# Substitutions in a minibinder for a cyclic nucleotide-binding domain-containing protein

The target is a cyclic nucleotide-binding domain-containing protein from Roseobacteraceae.

Target sequence: MPNDSFKDFATSLYSPAERIEEIIPDDLTDLAHVTRALNVSVAGTVRVITAGGDESDVFIAAGVPFPLRVTRVLATGTSATGIRGLY

Starting binder: MDEEILKTMVRRLLALAKRLVTTSTPSTSSPSPSGPTGTTTTGKEELAELFKGQAESYAKNAKNMDDEDLEWAAEMLEMMEEYLEELLEEE

All structures and outcomes here are computed predictions, untested at the bench.

## Step 1: Leu50Trp + Asp69Ala + Trp72Tyr

What happens when binder helix 2 gains bulk and helix 3 loses some?

Prediction: Binding is expected to be much weaker, and the starting design remains the current lead.

Originally, Leu50 rests on target Phe59, Asp69 only grazes the target, and Trp72 spreads across target Tyr14, Arg36, Ala37, Pro67 and Leu86. Tyrosine may cover that patch less well, but the variant has no reliable pose to inspect.

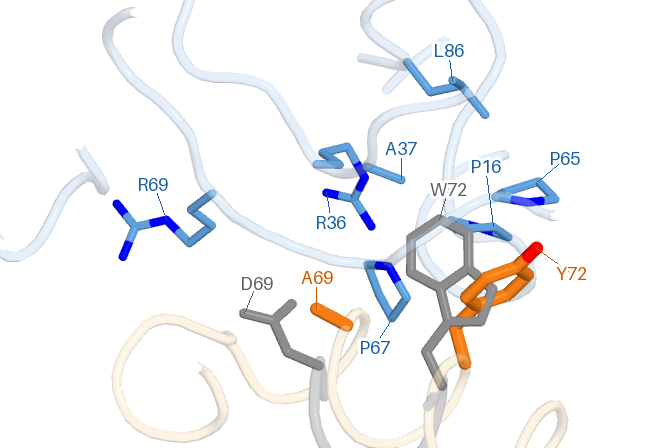
Trp72Tyr and Asp69Ala, old side chains gray and new ones orange, with target residues including Arg36, Pro67 and Leu86 in blue. The close-ups each come from a single predicted structure, whose polar contacts are dashed; some don't hold up in repeat predictions, and the text doesn't count them.

## Step 2: Phe51Leu + Asn61Leu + Glu68Gln

How do two leucines in helix 2 and an amide in helix 3 fare?

Prediction: The combination is predicted to be strongly deleterious.

In the current lead, Asn61 hydrogen-bonds to target Ser56, Glu68 forms a salt bridge with target Arg36, and Phe51 brushes target Val64. Leucine's side chain cannot hydrogen-bond and glutamine has no charge, which may be why the model cannot place this variant confidently.

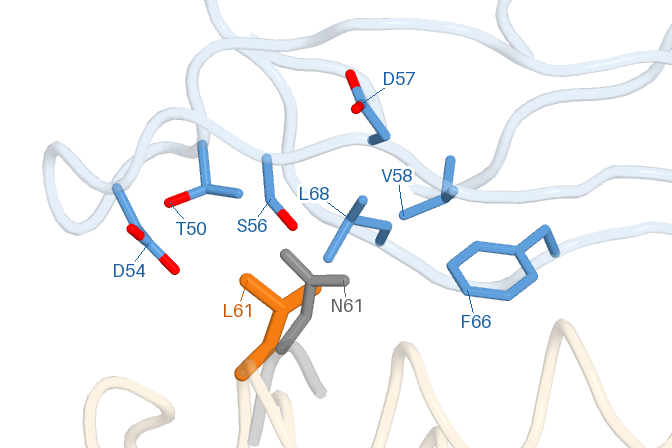
Asn61Leu beside target Ser56, Asp57, Val58 and Phe66.

## Step 3: Gln54Lys + Ser57Phe

What do a positive charge and an aromatic ring do midway along helix 2?

Prediction: By the model, this variant is far less likely to bind.

Gln54 hydrogen-bonds to the target backbone at Ala61, Val64 and Pro65, as Ser57 does at target Phe59. Such bonds demand precise geometry. Lysine cannot both donate and accept as an amide does, and phenylalanine has no hydroxyl. No dependable pose emerges.

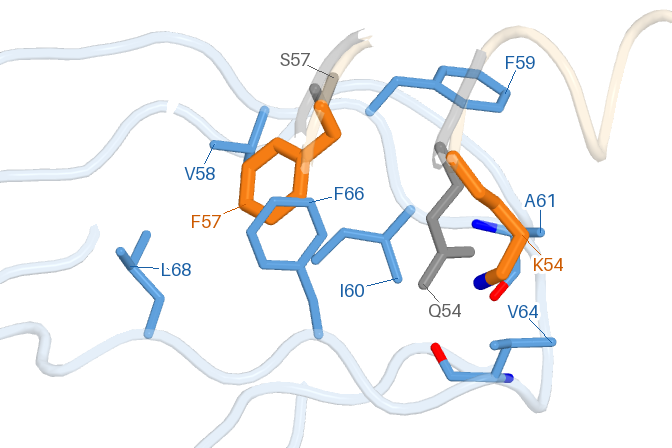
Gln54Lys and Ser57Phe, overlaid on the earlier pose, with target Phe59, Ala61, Val64 and Phe66.

## Step 4: Tyr58Glu + Glu68Arg

What follows from adding an acid to helix 2 and reversing a charge in helix 3?

Prediction: The pair is predicted to weaken binding sharply.

Tyr58 lies against target Phe66 and Pro67 and hydrogen-bonds to the backbone of target Pro65. Glutamate would bring charge to this hydrophobic patch, while binder Arg68 could repel target Arg36, the former salt-bridge partner. Both are inferences, since the variant's placement is uncertain.

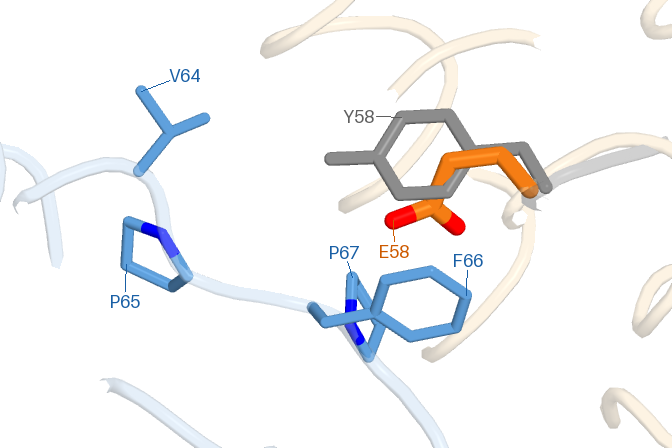
Tyr58Glu, overlaid on the earlier pose, with target Val64 through Pro67.

## Step 5: Phe51Arg + Met79Asn

What if one hydrophobic residue turns polar in each of helices 2 and 3?

Prediction: The result is expected to be a weaker binder.

Arg51 only skims target Val64, as Phe51 does, and Asn79 gives up methionine's faint touch on target Phe9. Elsewhere, binder Met76 leaves target Val64, while binder Asp66 gains a salt bridge to target Arg69. The lost hydrophobic packing may outweigh that gain.

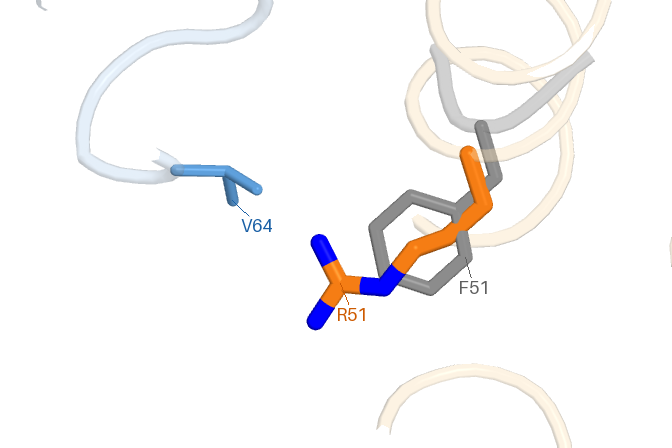
Phe51Arg next to target Val64.

## Step 6: Lys60Arg + Asn61Gly

How does helix 2 respond to arginine and glycine side by side?

Prediction: A large loss of binding is predicted.

Lys60 makes only glancing contact with target Ser56 and Asp57. Glycine removes the Asn61 side chain that bonds to target Ser56, and its flexibility may also loosen the helix. The model offers no trustworthy complex to check this against.

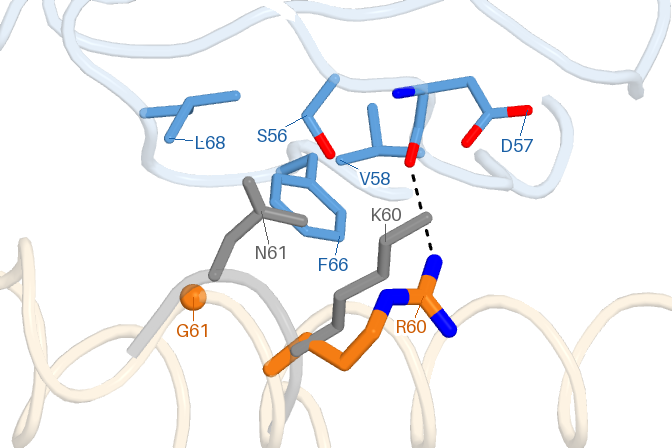
Asn61Gly and Lys60Arg near target Ser56, Asp57 and Val58.

## Step 7: Asn64Leu + Asp69Thr

What comes of less polar residues flanking the loop between helices 2 and 3?

Prediction: This design is expected to be a much stronger binder and becomes the current lead.

Asn64 sits against target Thr50, whereas Leu64 meets target Asp54. Thr69 settles onto target Pro67, which Asp69 hardly reaches. Binder Met76 also gains Pro67 and binder Asp66 pairs with target Arg69, though Gln54 loses target Ile60. An uncharged neighbor plausibly suits the proline ring better, but neither substitution is tested alone.

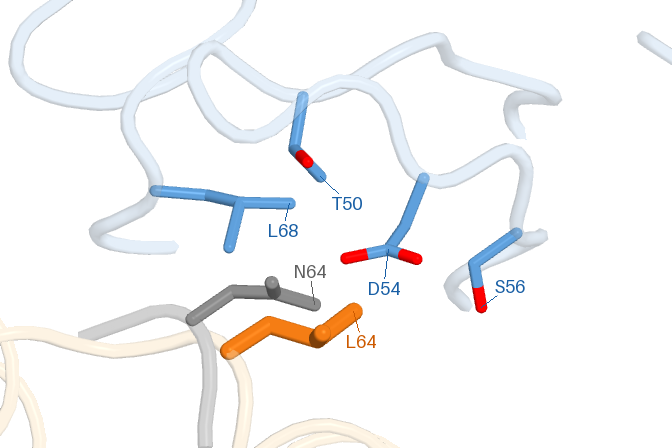
Asn64Leu with target Thr50, Asp54, Ser56 and Leu68.

## Step 8: Phe51Ile + Ser57Met + Met76Tyr

What is the effect of reshaping three side chains across helices 2 and 3?

Prediction: Binding becomes far less likely, by the model.

In the current lead, Ser57 nestles among target Val58, Phe59 and Phe66, and Met76 covers target Pro65 and Pro67. Methionine at 57 would forfeit serine's backbone hydrogen bond and could crowd the site. With no convincing pose, the roles of Ile51 and Tyr76 stay open.

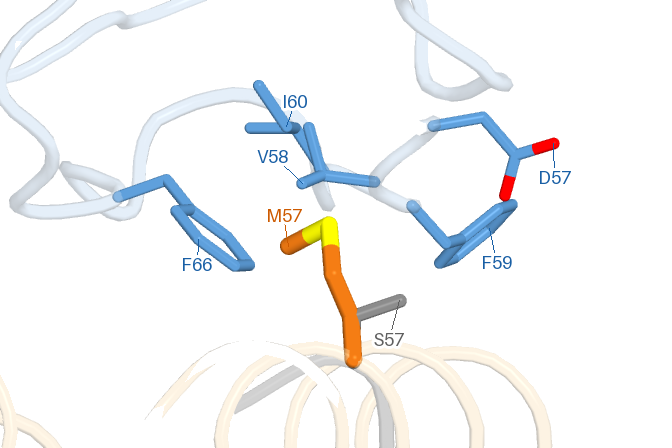
Ser57Met, overlaid on the earlier pose, with target Val58, Phe59 and Phe66.

## Step 9: Gly53Lys + Thr69Ser

What if helix 2 gains a side chain while helix 3 sheds a methyl group?

Prediction: The pair is predicted to be beneficial, and both substitutions enter the current lead.

Lys53 lies against target Phe59, which glycine scarcely contacts, and Ser69 keeps threonine's contact with target Pro67. Binder Gln54 regains target Ile60 as binder Met76 leaves Pro67. Lysine's hydrocarbon stem may suit the aromatic ring, and replacing glycine may steady the helix, though serine could contribute too.

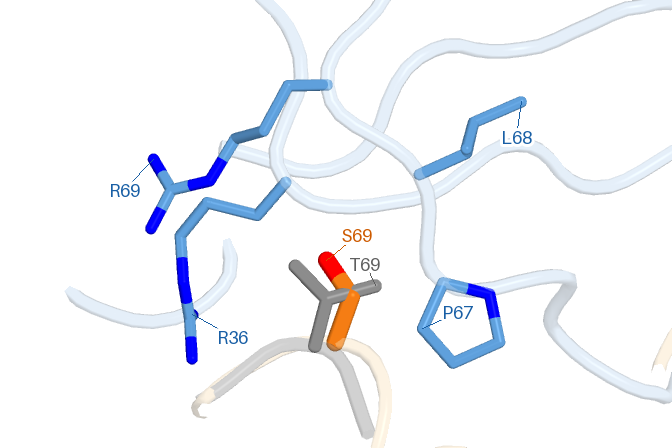
Thr69Ser with target Arg36, Pro67, Leu68 and Arg69.

## Step 10: Lys53Glu + Asn61Ala + Asp66Ala

How do a charge reversal and two alanines play out in helix 2 and the following loop?

Prediction: They are predicted to weaken binding greatly.

Glu53 nearly loses target Phe59, and binder Leu50 comes off it too. Ala61 touches target Phe66 but lacks asparagine's hydrogen bonds to target Ser56 and the Asp57 backbone. Ala66 drops the salt bridge to target Arg69. New hydrophobic contacts with target Phe6, Phe9 and Val64 apparently fail to compensate.

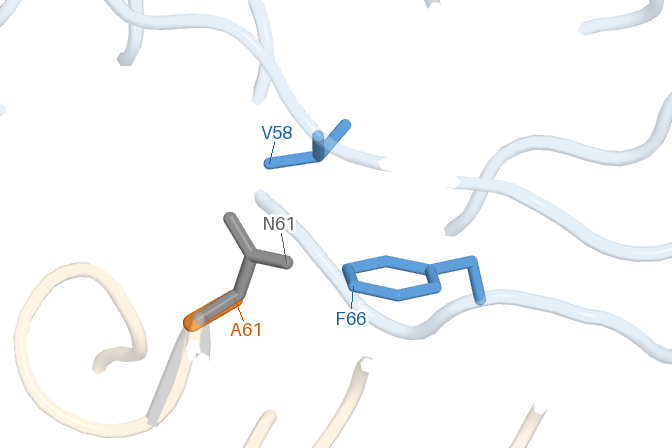
Asn61Ala, with the old binder overlaid on the new pose, near target Val58 and Phe66.

## Step 11: Leu50Asp + Gln54Tyr

What do an acid and a tyrosine do on successive turns of helix 2?

Prediction: The variant is less likely to bind, according to the model.

Asp50 still meets target Phe59, though a carboxylate is probably a poorer partner than leucine. Tyr54 keeps the hydrogen bond to the target backbone at Pro65 but loses those at Ala61 and Val64. Binder Tyr58 also loses its bond to Pro65, suggesting a thinner polar network overall.

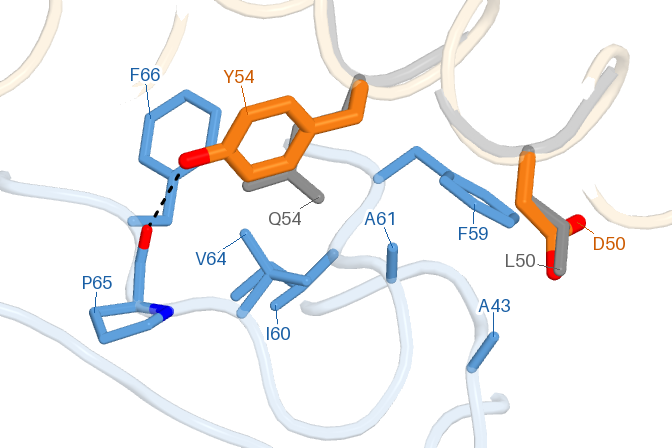
Gln54Tyr and Leu50Asp, with the old binder overlaid on the new pose, near target Phe59, Ala61, Val64 and Pro65.

## Step 12: Ser27Leu + Glu82Lys

What about a leucine in the long loop and a charge reversal late in helix 3?

Prediction: The change is predicted to be roughly neutral and is not carried forward.

Neither position holds a steady contact with the target, before or after. Binder Met79 picks up target Val64, with no evident benefit.

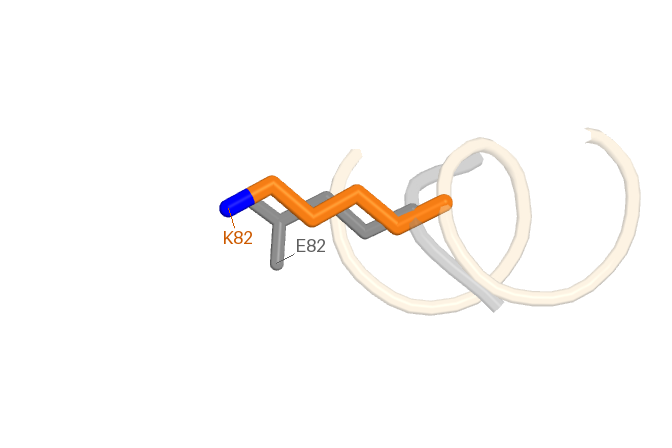
Glu82Lys, with no target residue close enough to draw.

## Step 13: Ser57Ala + Met65Thr

What happens with smaller side chains in helix 2 and the loop after it?

Prediction: A far weaker binder is expected.

Ser57 and Met65 both lean on target Phe66 in the current lead, and the variant cannot be placed reliably. Alanine is too small to crowd the site, so the missing hydrogen bond to the target's Phe59 backbone is a plausible cause. So is threonine's shorter reach.

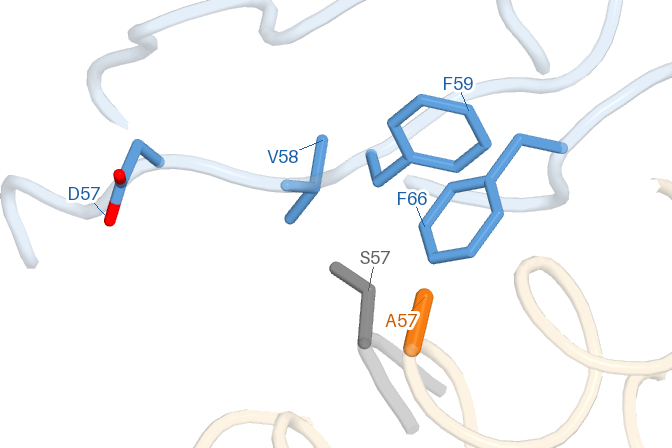
Ser57Ala with target Asp57, Val58, Phe59 and Phe66.

## Step 14: Ser27Leu + Gly43Glu + Tyr83Leu

How does the loop leucine fare alongside substitutions early in helix 2 and late in helix 3?

Prediction: The trio is predicted to strengthen binding and joins the current lead.

None of these positions contacts the target steadily in either design. Binder Met79 gains target Val64, but it does so in the neutral step 12 too, so contacts do not explain the result. Glutamate and leucine both favor helices and might stabilize the binder's fold.

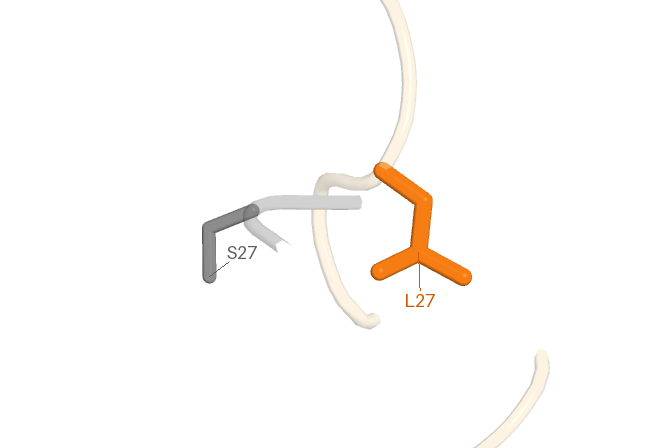
Ser27Leu, with no target residue near enough to show.

## Step 15: Tyr58Trp + Leu64Tyr

What do larger aromatic side chains bring to helix 2?

Prediction: Their predicted effect is strongly deleterious.

Trp58 contacts target Val64, Phe66 and Pro67 but lacks tyrosine's bond to the Pro65 backbone. Tyr64 extends beyond target Asp54 to Thr50 and Ser56. Meanwhile binder Met65, Trp72 and Met76 lose target Phe66, Leu86 and Val64, respectively. The added bulk seems to disturb the surrounding fit.

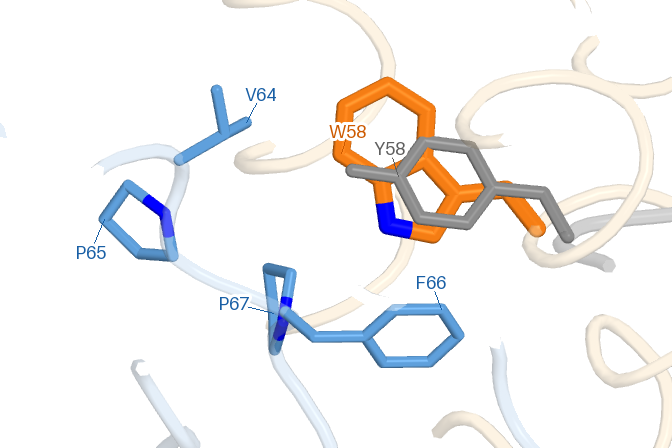
Tyr58Trp against target Val64 through Pro67.

## Step 16: Gln54Asn + Asn61Gln

What if two amides in helix 2 trade lengths?

Prediction: The model makes this variant much less likely to bind.

Asn54 retains only a contact with target Val64, losing glutamine's backbone hydrogen bonds. Gln61 bonds to the target backbone at Phe59 in place of Ser56 and Asp57. The binder shifts, and its Leu50, Lys53 and Ser57 stop packing against Phe59. Reach appears to matter even when the functional group is unchanged.

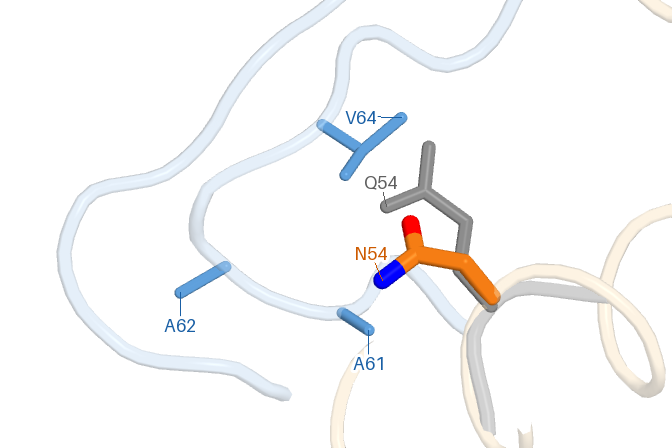
Gln54Asn, with the old binder overlaid on the new pose, near target Ala61, Ala62 and Val64.

## Step 17: Gln54Phe + Tyr58Trp + Glu68Lys

How do new aromatics in helix 2 combine with a lysine in helix 3?

Prediction: Together they are predicted to weaken binding severely.

Phe54 cannot make glutamine's side-chain hydrogen bonds, and Trp58 lacks tyrosine's hydroxyl. Glu68 pairs with target Arg69 in the current lead, so lysine there risks repulsion. No credible pose is available to separate these possibilities.

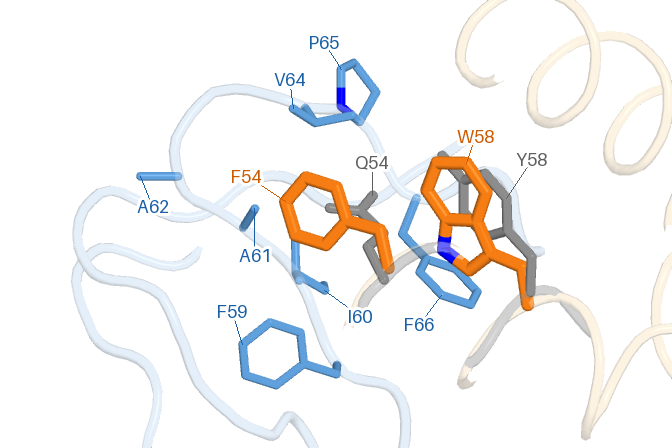
Gln54Phe and Tyr58Trp, overlaid on the earlier pose, with target Ala61, Val64, Pro65 and Phe66.

## The final design

The best design comes from step 14 and carries Ser27Leu + Gly43Glu + Gly53Lys + Asn64Leu + Asp69Ser + Tyr83Leu. Its interface is modelled with confidence, and it is expected to be a much stronger binder than the starting design.

Final binder: MDEEILKTMVRRLLALAKRLVTTSTPLTSSPSPSGPTGTTTTEKEELAELFKKQAESYAKNAKLMDDESLEWAAEMLEMMEELLEELLEEE

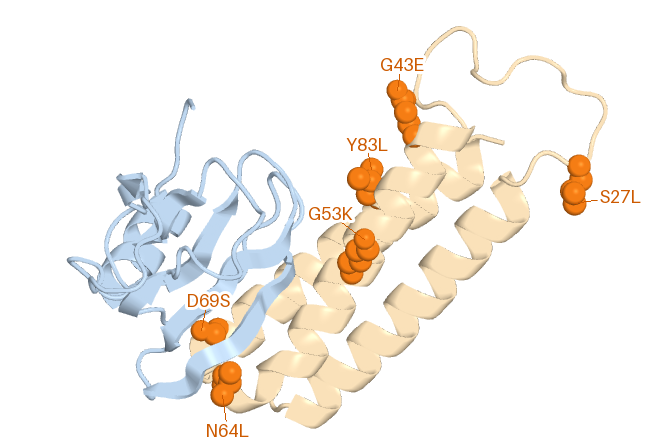
The final complex, with the target pale blue, the binder pale orange and side chains that differ from the start as orange spheres.

## What this target wants from a binder

The predictions favor precisely sized polar side chains on binder helix 2 that reach the target's backbone: Gln54 to Ala61, Val64 and Pro65, Ser57 to Phe59, Tyr58 to Pro65, and Asn61 to Asp57, with a further bond to target Ser56. Every variant that alters one of these fares worse, although each carries other substitutions too.

Around them, the model favors nonpolar packing: Leu50 and the long Lys53 on target Phe59, Met65 on target Phe66, a broad Trp72 spanning target Arg36, Pro67 and Leu86, and helix 3 methionines on target Val64. The favored designs also have leucine at binder position 64 and a small, uncharged residue at 69 beside target Pro67, and they keep acidic Asp66 and Glu68 near target Arg69.

The predictions argue against resizing the hydrogen-bonding residues, putting acids against target Phe59 or Phe66, adding aromatic bulk at binder positions 58 and 64 together, and neutralizing or reversing the charges that face the target's arginines.